The surface that this binder covers belongs to a zinc ribbon domain-containing protein from Bacteroidota, and it combines a helical face with neighbouring loops. The binder is a nanobody, a single antibody domain that makes contact mainly through three loops, CDR1 to CDR3. Every structure here was modelled, and every verdict on binding was a prediction computed from the modelled interface; nothing was measured.

Target sequence: MDKELAKYIIKYYGGLLNDYERKAYQHILSMSKLGWRRKNKKLLKAYESKGWISTDPKVLELIKNGTEEFFRITAQRILNDHNEQIFINNCSKCKKLTRTPEARQCRHCGNKWFDESKPE
Starting nanobody sequence: QVQLQESGGGLVQAGGSLRLSCAASGRTSDLFSMGWFRQAPGKEREFVAAVLVNYGFTYYADSVKGRFTISRDNAKNTVFLQMNSLKPEDTAVYYCAGSTDNRVRRSPSSVDYWGKGTQVTVSS

Predicted starting complex, target first:
């Protein structure tokens, strides 16, 4: 499973997350922002009350094996359920994934495509 | 050019299992996806399953989700279709398909290379 494609799908197709996946993703982002401060119980409680982190066992189960595993499993589910909505924007020259679904230049080899790009 | 060779078709009882294989040869580095379509007599060729060959992600037609599993071996030139809980309506010629199109699509028109097909017959 390709890590970059999984991150790309989660970042640009996050509207396709289900409710538990959305809470898990928010939890991951919030815990990353907190860093070492996640040992501060008052701060965690404040984050929890705002819905920025979760104590729901169903949410925690989704992330129990780490962020990369969560992205992989969630991206795979999105492709299973919503593949017609997904545009994987590969460079036609070097075949590597570009930065965004709307990119018109490859960040890897510099190839550009302005007249060949087509919306979904 | 890419050549696709299917194998593994045959006759099976309803509820049974069958595993199809598709070996790709030639300029296989050009492929974005490999997968399977099927065609029953008098019907249009329909999408079954595909894998994004360099990414390992898979997707399925709704009619086969949970029953069929597409996979690719570590050598990256062969894909498999494991067909479980087969029904008479799964009876069709199954075609291996390869595409160089860098979009996720289910249409036969997106396919650049077809295999010759292998018959799957599910009897009641």
């Amino acid at each position: 499973m390709d890590k970059e494609l999984a991150k790309y799908i989660i970042k640009y197709y996050g509207g396709l997350l289900n409710d538990y996946e959305r809470k898990a993703y928010q939890h991951i982002l919030s815990m990353s922002k907190l860093g070492w401060r996640r040992k501060n119980k008052k701060l965690l409680k404040a984050y929890e009350s705002k819905g920025w982190i979760s104590t729901d066992p169903k949410v925690l189960e989704l992330i129990k094996n780490g962020t990369e595993e969560f992205f992989r499993i969630t991206a795979q589910r999105i492709l299973n359920d919503h593949n017609e909505q997904i545009f994987i924007n590969n460079c036609s020259k070097c075949k590597k994934l570009t930065r965004t679904p709307e990119a018109r230049q490859c960040r890897h080899c510099g190839n550009k495509w302005f007249d060949e790009s087509k919306p979904e | 050019q890419v050549q696709l060779q299917e194998s593994g078709g045959g006759l099976v009882q309803a509820g049974g299992s069958l595993r199809l294989s598709c070996a790709a040869s030639g300029r296989t580095s050009d492929l974005f996806s490999m997968g399977w379509f099927r065609q029953a007599p008098g019907k249009e060729r329909e999408f079954v399953a595909a894998v994004l060959v360099n990414y390992g992600f898979t997707y399925y037609a709704d009619s086969v989700k949970g029953r069929f599993t597409i996979s690719r071996d570590n050598a990256k030139n062969t894909v498999f279709l494991q067909m479980n809980s087969l029904k008479p309506e799964d009876t069709a010629v199954y075609y291996c398909a390869g595409s160089t199109d860098n979009r996720v699509r289910r249409s036969p028109s997106s396919v650049d290379y077809w295999g010759k097909g292998t018959q799957v017959t599910v009897s009641s």

Residues are numbered sequentially along each chain, not by an antibody scheme. On the target, Leu5, Gln76, Leu79, Asn80, Asn83 and Glu84 lay on helices, while Met1, Asp2, Phe87, Ile88 and Asn90 lay in loops. The site was therefore partly greasy and partly polar, with acidic spots at Asp2 and Glu84. In the starting nanobody, Phe32 of CDR1 packed against Ile88 and Asn90, CDR2 covered the stretch from Met1 to Leu79, and CDR3 reached Asn83, Glu84 and Phe87. Each round tested one or two replacements on the baseline, meaning the best design so far.

## Round 1: F57S/R106S

Phe57, in CDR2, packed on the target's Met1, Leu5, Ala6, Ala75, Gln76 and Leu79. Arg106, in CDR3, hydrogen-bonded to Asn83 and formed a salt bridge with Glu84. Both became serine.

F57S/R106S seemed, by prediction, to leave affinity about intact, so the baseline stayed as it was. Ser57 made only glancing contact with the target, while Ser106 hydrogen-bonded to Asn83 and Glu84. Elsewhere, the binder's Lys65 gained a salt bridge with the target's Asp81. Such gains may have offset the lost packing, but the pair hides each replacement's share.

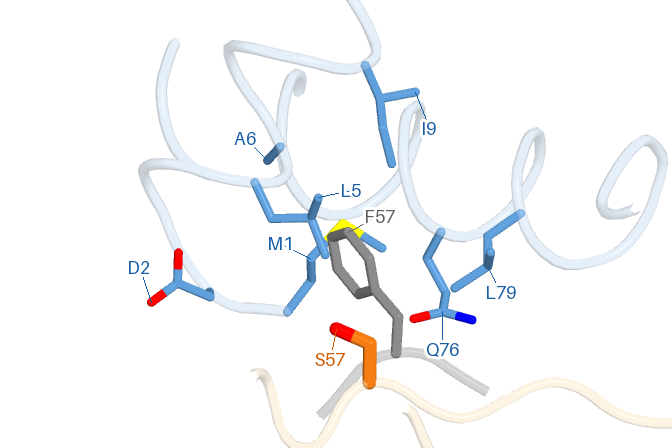
Close-up of F57S, with the old side chain in gray, the new one in orange and target residues, including Met1, Leu5 and Leu79, in blue. Here and below, any dashes link polar atoms that lie close in one sampled model; some don't hold up in repeat predictions, and the text doesn't count them.

## Round 2: Y55I/F57W

Tyr55, in CDR2, packed on the target's Asp2, Leu5, Ile88 and Asn90, hydrogen-bonded to Asn90, and paired backbone to backbone with Asp2. It became isoleucine, while neighbouring Phe57 became the larger tryptophan.

Y55I/F57W was predicted to weaken binding to the target, and the baseline stood. The model gave no reliable placement for either new side chain. Isoleucine cannot make tyrosine's side-chain hydrogen bond, which may have contributed, though the tryptophan's effect was not separated.

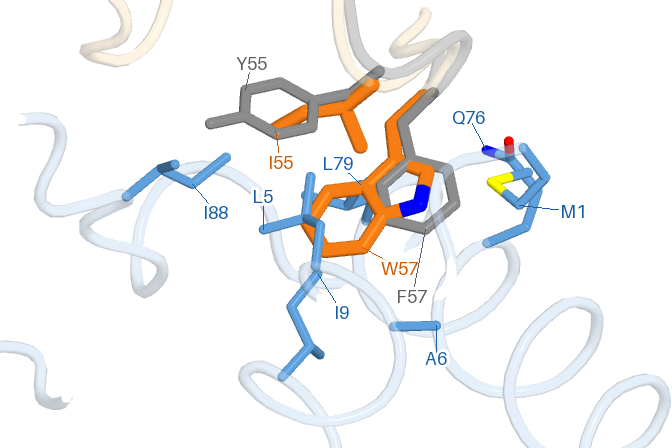
Close-up of Y55I and F57W, laid onto the earlier design's pose, with target residues including Leu5, Leu79 and Ile88.

## Round 3: Y59T

Tyr59, at the end of CDR2, packed on the target's Asn83. The replacement put a smaller, still polar threonine there.

For this binder, Y59T was predicted to help binding greatly, and it became the new baseline. Thr59 hydrogen-bonded to the target's Asn80. Around it, Phe57 gave up Leu5, Ala6 and Ala75 but gained Asn80, and the side chain of Arg103 hydrogen-bonded to the backbone of Glu84. A compact polar residue probably suited this asparagine-bearing patch better than a bulky ring.

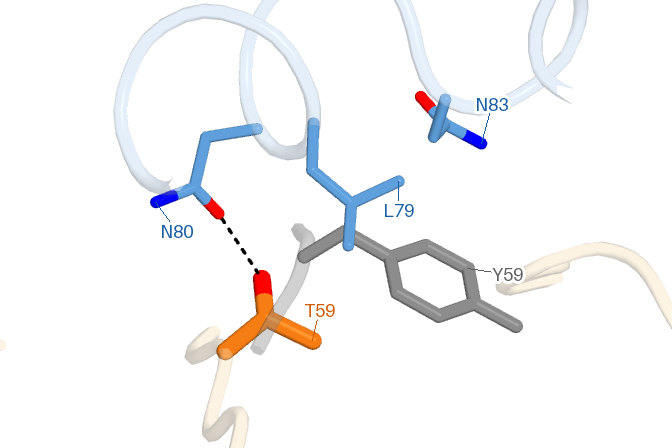
Close-up of Y59T, with the target's Leu79, Asn80 and Asn83.

## Round 4: Y55D

In the new baseline, Tyr55 packed on the target's Asp2, Leu5, Ile88 and Leu97, and kept its backbone pairing with Asp2. Aspartate, small and negatively charged, took its place.

The interaction between the target and the Y55D variant was predicted to benefit plainly, and the replacement was carried forward. The side chain of Asp55 hydrogen-bonded to the backbone of Asp2 and packed on Leu5, but it also set a second negative charge near Asp2. With less packing and a like charge nearby, the contacts do not readily explain the gain.

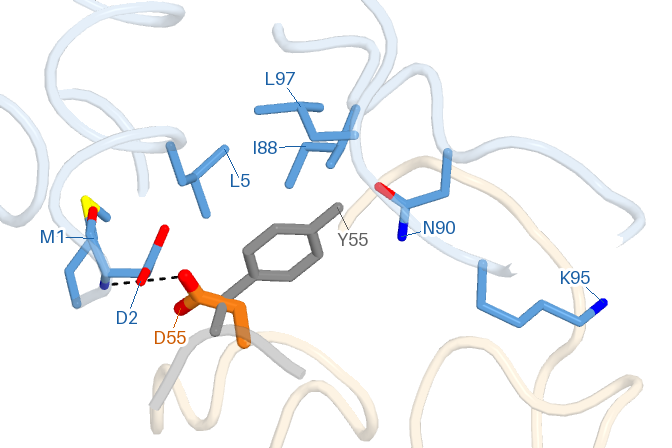
Close-up of Y55D, with target residues including Asp2, Leu5, Ile88 and Asn90.

## Round 5: R103K/R106K

Two CDR3 arginines became lysines. The side chain of Arg103 hydrogen-bonded to the backbone of the target's Glu84 and packed on Phe87; that of Arg106 hydrogen-bonded to the backbone of Asn80.

R103K/R106K seemed, in the computed ranking, to diminish affinity severely, and the baseline was kept. Neither lysine could be placed with confidence. Since lysine is also positively charged, charge alone was probably not enough, though the pair does not show which arginine mattered more.

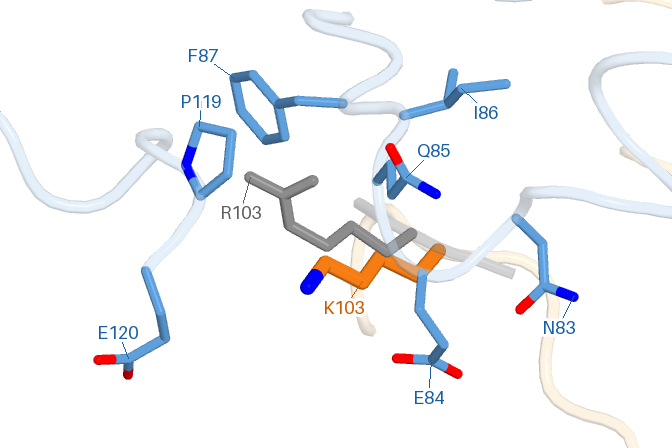
Close-up of R103K, with target residues including Glu84, Phe87 and Pro119.

## Round 6: N102Y

Asn102, in CDR3, packed on the target's Phe87. It met Ile88 twice, through a backbone-to-backbone hydrogen bond and through a side-chain hydrogen bond to the backbone. Tyrosine brought a larger, aromatic side chain.

N102Y was predicted to weaken binding to the target strongly, and the baseline was unchanged. With no trustworthy pose for Tyr102, the model does not show why.

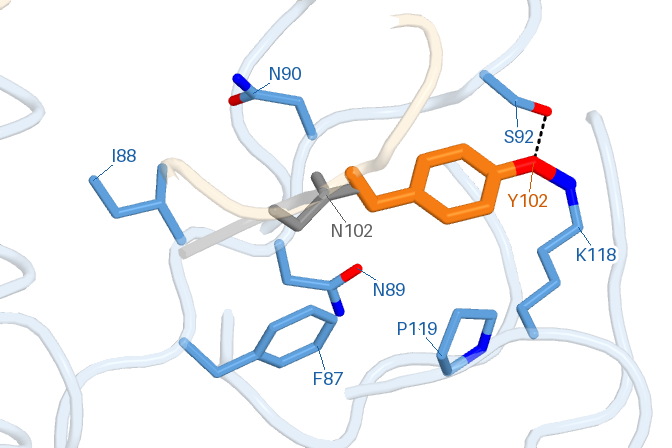
Close-up of N102Y, with target residues including Phe87, Ile88, Asn90 and Pro119.

## Round 7: R103L

Arg103 was replaced on its own, this time by leucine, which is greasy and uncharged. The arginine still hydrogen-bonded to the backbone of the target's Glu84 and packed on Phe87.

For this binder, R103L was predicted to hinder binding badly, and the baseline remained. The leucine had no dependable pose. It could still offer nonpolar bulk but not a side-chain hydrogen bond, so the arginine's polar contact was probably important.

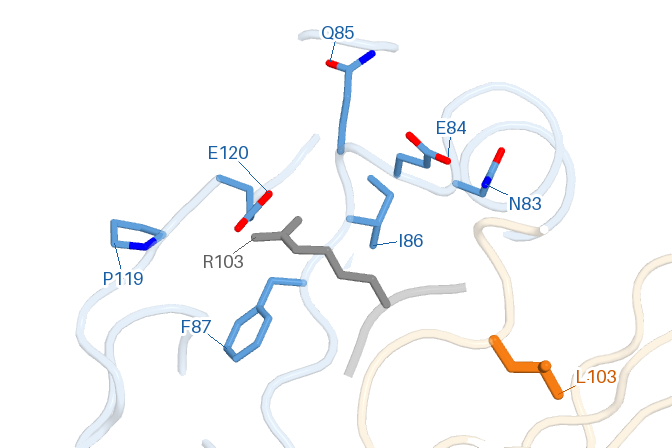
Close-up of R103L, laid onto the earlier design's pose, with target residues including Glu84, Phe87 and Pro119.

## Round 8: N54T

Asn54, in CDR2, made only light contact with the target's Asn90 and Lys95. Threonine is similar in size and also polar.

The interaction between the target and the N54T variant was predicted to suffer heavily, and the baseline stood. Thr54 could not be placed reliably, and the asparagine's few contacts do not account for so large a drop.

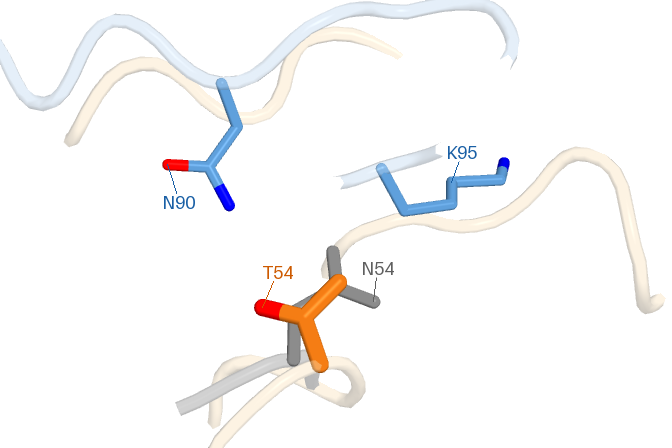
Close-up of N54T, with the target's Asn90 and Lys95.

## Round 9: T58I

Thr58, also in CDR2, just grazed the target's Asn80. Isoleucine exchanged its polar side chain for a greasy one.

T58I seemed, by prediction, to diminish affinity sharply, and it was not carried forward. Ile58 touched Gln76 lightly. Nearby, Asp55 traded its side-chain bond to the backbone of Asp2 for a backbone-to-backbone one and gained a hydrogen bond to Asn90. These contacts do not explain the loss.

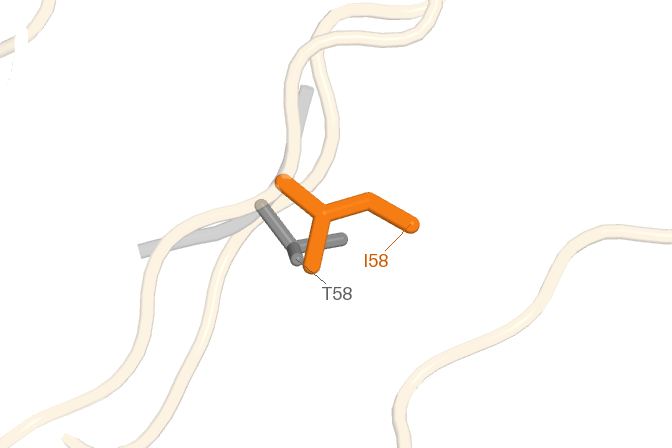
Close-up of T58I, where no target residue is close enough to be drawn.

## Round 10: D55E/F57I

Asp55 became glutamate, which has the same charge on a longer side chain. Phe57, now packed on the target's Met1, Gln76, Leu79 and Asn80, became isoleucine, which is greasy but not aromatic.

D55E/F57I was predicted to weaken binding to the target greatly, and the baseline held. Neither new side chain had a reliable pose. Losing the aromatic ring may have cost packing, but the glutamate could equally be to blame.

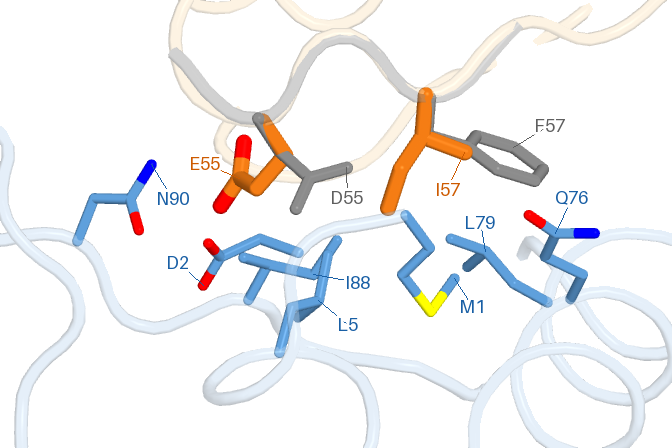
Close-up of D55E and F57I, laid onto the earlier design's pose, with target residues including Met1, Asp2, Leu5 and Leu79.

## Round 11: R103Y

Arg103 was replaced again, now by tyrosine, which is aromatic and polar but uncharged. The contacts at stake were the same, with the backbone of the target's Glu84 and with Phe87.

For this binder, R103Y was predicted to hinder binding severely, and the baseline did not move. Tyr103 had no confident placement. An aromatic ring with a polar group probably could not stand in for the arginine.

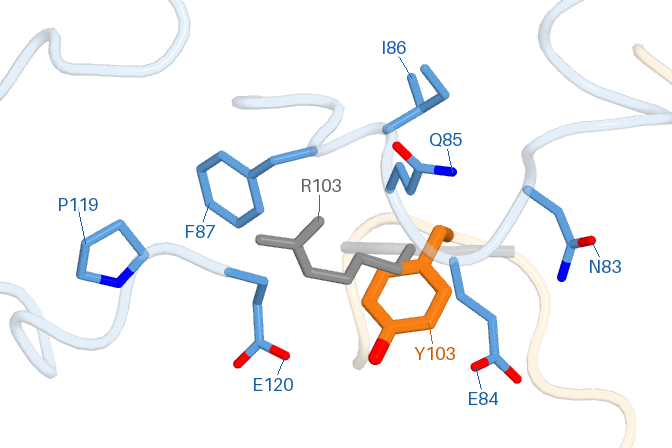
Close-up of R103Y, laid onto the earlier design's pose, with target residues including Glu84, Phe87 and Pro119.

## Round 12: G56K

Gly56, in CDR2, had no steady contact with the target. Lysine gave the position a long, positively charged side chain.

The interaction between the target and the G56K variant was predicted to benefit plainly, and this became the baseline. Lys56 touched Met1 and Asp2 only lightly, but its positive charge probably suited the acidic Asp2.

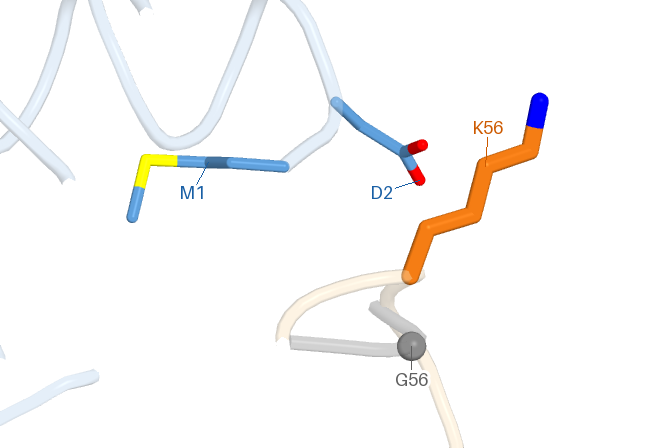
Close-up of G56K, with the target's Met1 and Asp2.

## Round 13: D55Y/N102Y

Asp55 packed on the target's Met1, Asp2 and Leu5, with its charge still close to that of Asp2; this replacement restored tyrosine. Asn102, which held Phe87 and Ile88 as before, also became tyrosine.

D55Y/N102Y seemed, in the model, to enhance affinity clearly, and the pair was carried forward. Tyr55 packed on Asp2, Leu5, Ile88, Asn90 and Leu97 and hydrogen-bonded to Asn90. Tyr102 packed on Phe87, Asn90 and Pro119 and kept its backbone bond to Ile88. Broader aromatic packing probably helped, but the two shares cannot be separated.

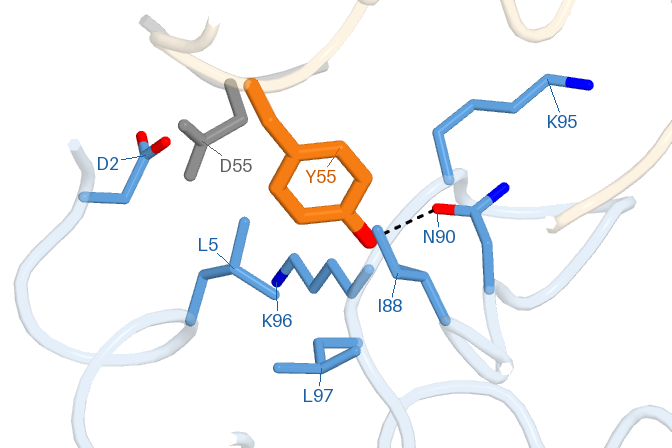
Close-up of D55Y, with target residues including Asp2, Leu5, Ile88, Asn90 and Leu97.

## Round 14: F32N/R105D

Phe32, in CDR1, packed on the target's Ile88 and Asn90, and became the polar asparagine. Arg105, in CDR3, formed a salt bridge with Glu84, and became the oppositely charged aspartate.

F32N/R105D was predicted to weaken binding to the target drastically, and the baseline stayed. Neither residue was placed reliably. Aspartate cannot form that salt bridge and would probably repel Glu84, though the loss of Phe32 may have mattered as much.

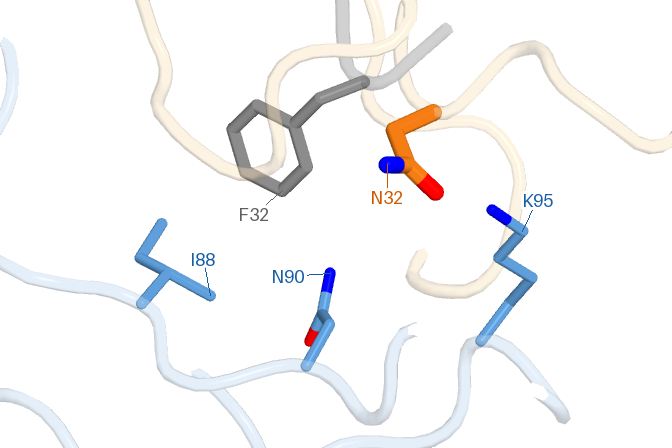
Close-up of F32N, with the target's Ile88, Asn90 and Lys95.

## Round 15: F57V

Phe57, packed on the target's Met1, Gln76, Leu79 and Asn80, became valine, which is greasy but smaller and not aromatic.

For this binder, F57V was predicted to hinder binding severely, and the baseline was kept. Val57 had no dependable pose. It probably offered too little surface to replace the ring in this baseline.

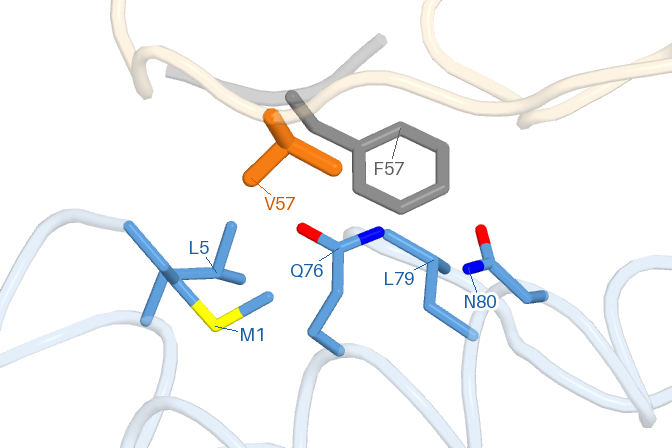
Close-up of F57V, with target residues including Met1, Gln76, Leu79 and Asn80.

## Round 16: F32W

Phe32, against the target's Ile88 and Asn90, became tryptophan, a larger aromatic.

The interaction between the target and the F32W variant was predicted to suffer greatly, and the baseline stood. Trp32 had no trustworthy pose; its extra bulk may not have fitted.

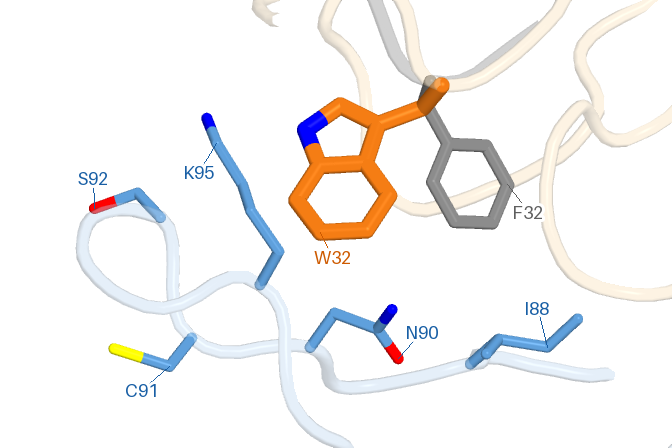
Close-up of F32W, with target residues including Ile88, Asn90 and Lys95.

## The best design and what this target wants

The best design was the round 13 variant, predicted to bind far better than the start. It differs from the start by G56K, Y59T and N102Y.

Final nanobody sequence: QVQLQESGGGLVQAGGSLRLSCAASGRTSDLFSMGWFRQAPGKEREFVAAVLVNYKFTTYADSVKGRFTISRDNAKNTVFLQMNSLKPEDTAVYYCAGSTDYRVRRSPSSVDYWGKGTQVTVSS

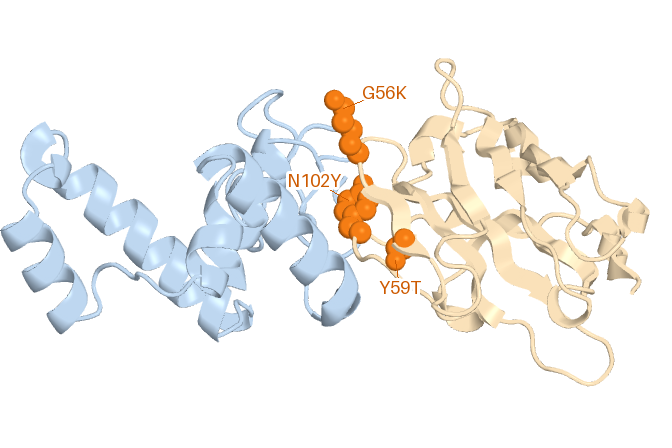
The whole final complex, with the target in pale blue, the binder in pale orange and the side chains that differ from the start as orange spheres.

For the greasy part of the site, the predictions favor aromatic side chains on the binder: Phe32 against the target's Ile88 and Asn90, Phe57 against Met1 and Leu79, and Tyr55 across Leu5, Ile88 and Leu97. Size matters too, since tryptophan at 32 and valine at 57 both fared far worse. Serine at 57 was tolerated once, but in the starting design and alongside R106S.

For the polar and acidic parts, they favor a small polar Thr59 by Asn80, Lys56 near Asp2, and Arg103 reaching the backbone of Glu84. Leucine and tyrosine each failed at 103 in the predictions, and lysine did so alongside R106K. Arg105 pairs with Glu84, but it was tested only together with Phe32.

Two positions call for caution. Aspartate at 55 helped in one baseline, yet tyrosine replaced it to advantage together with N102Y. Tyrosine at 102 looked harmful alone in an earlier baseline and was favored only in that later pair. The predictions also favor leaving Asn54 and Thr58 alone, though their contacts do not show why.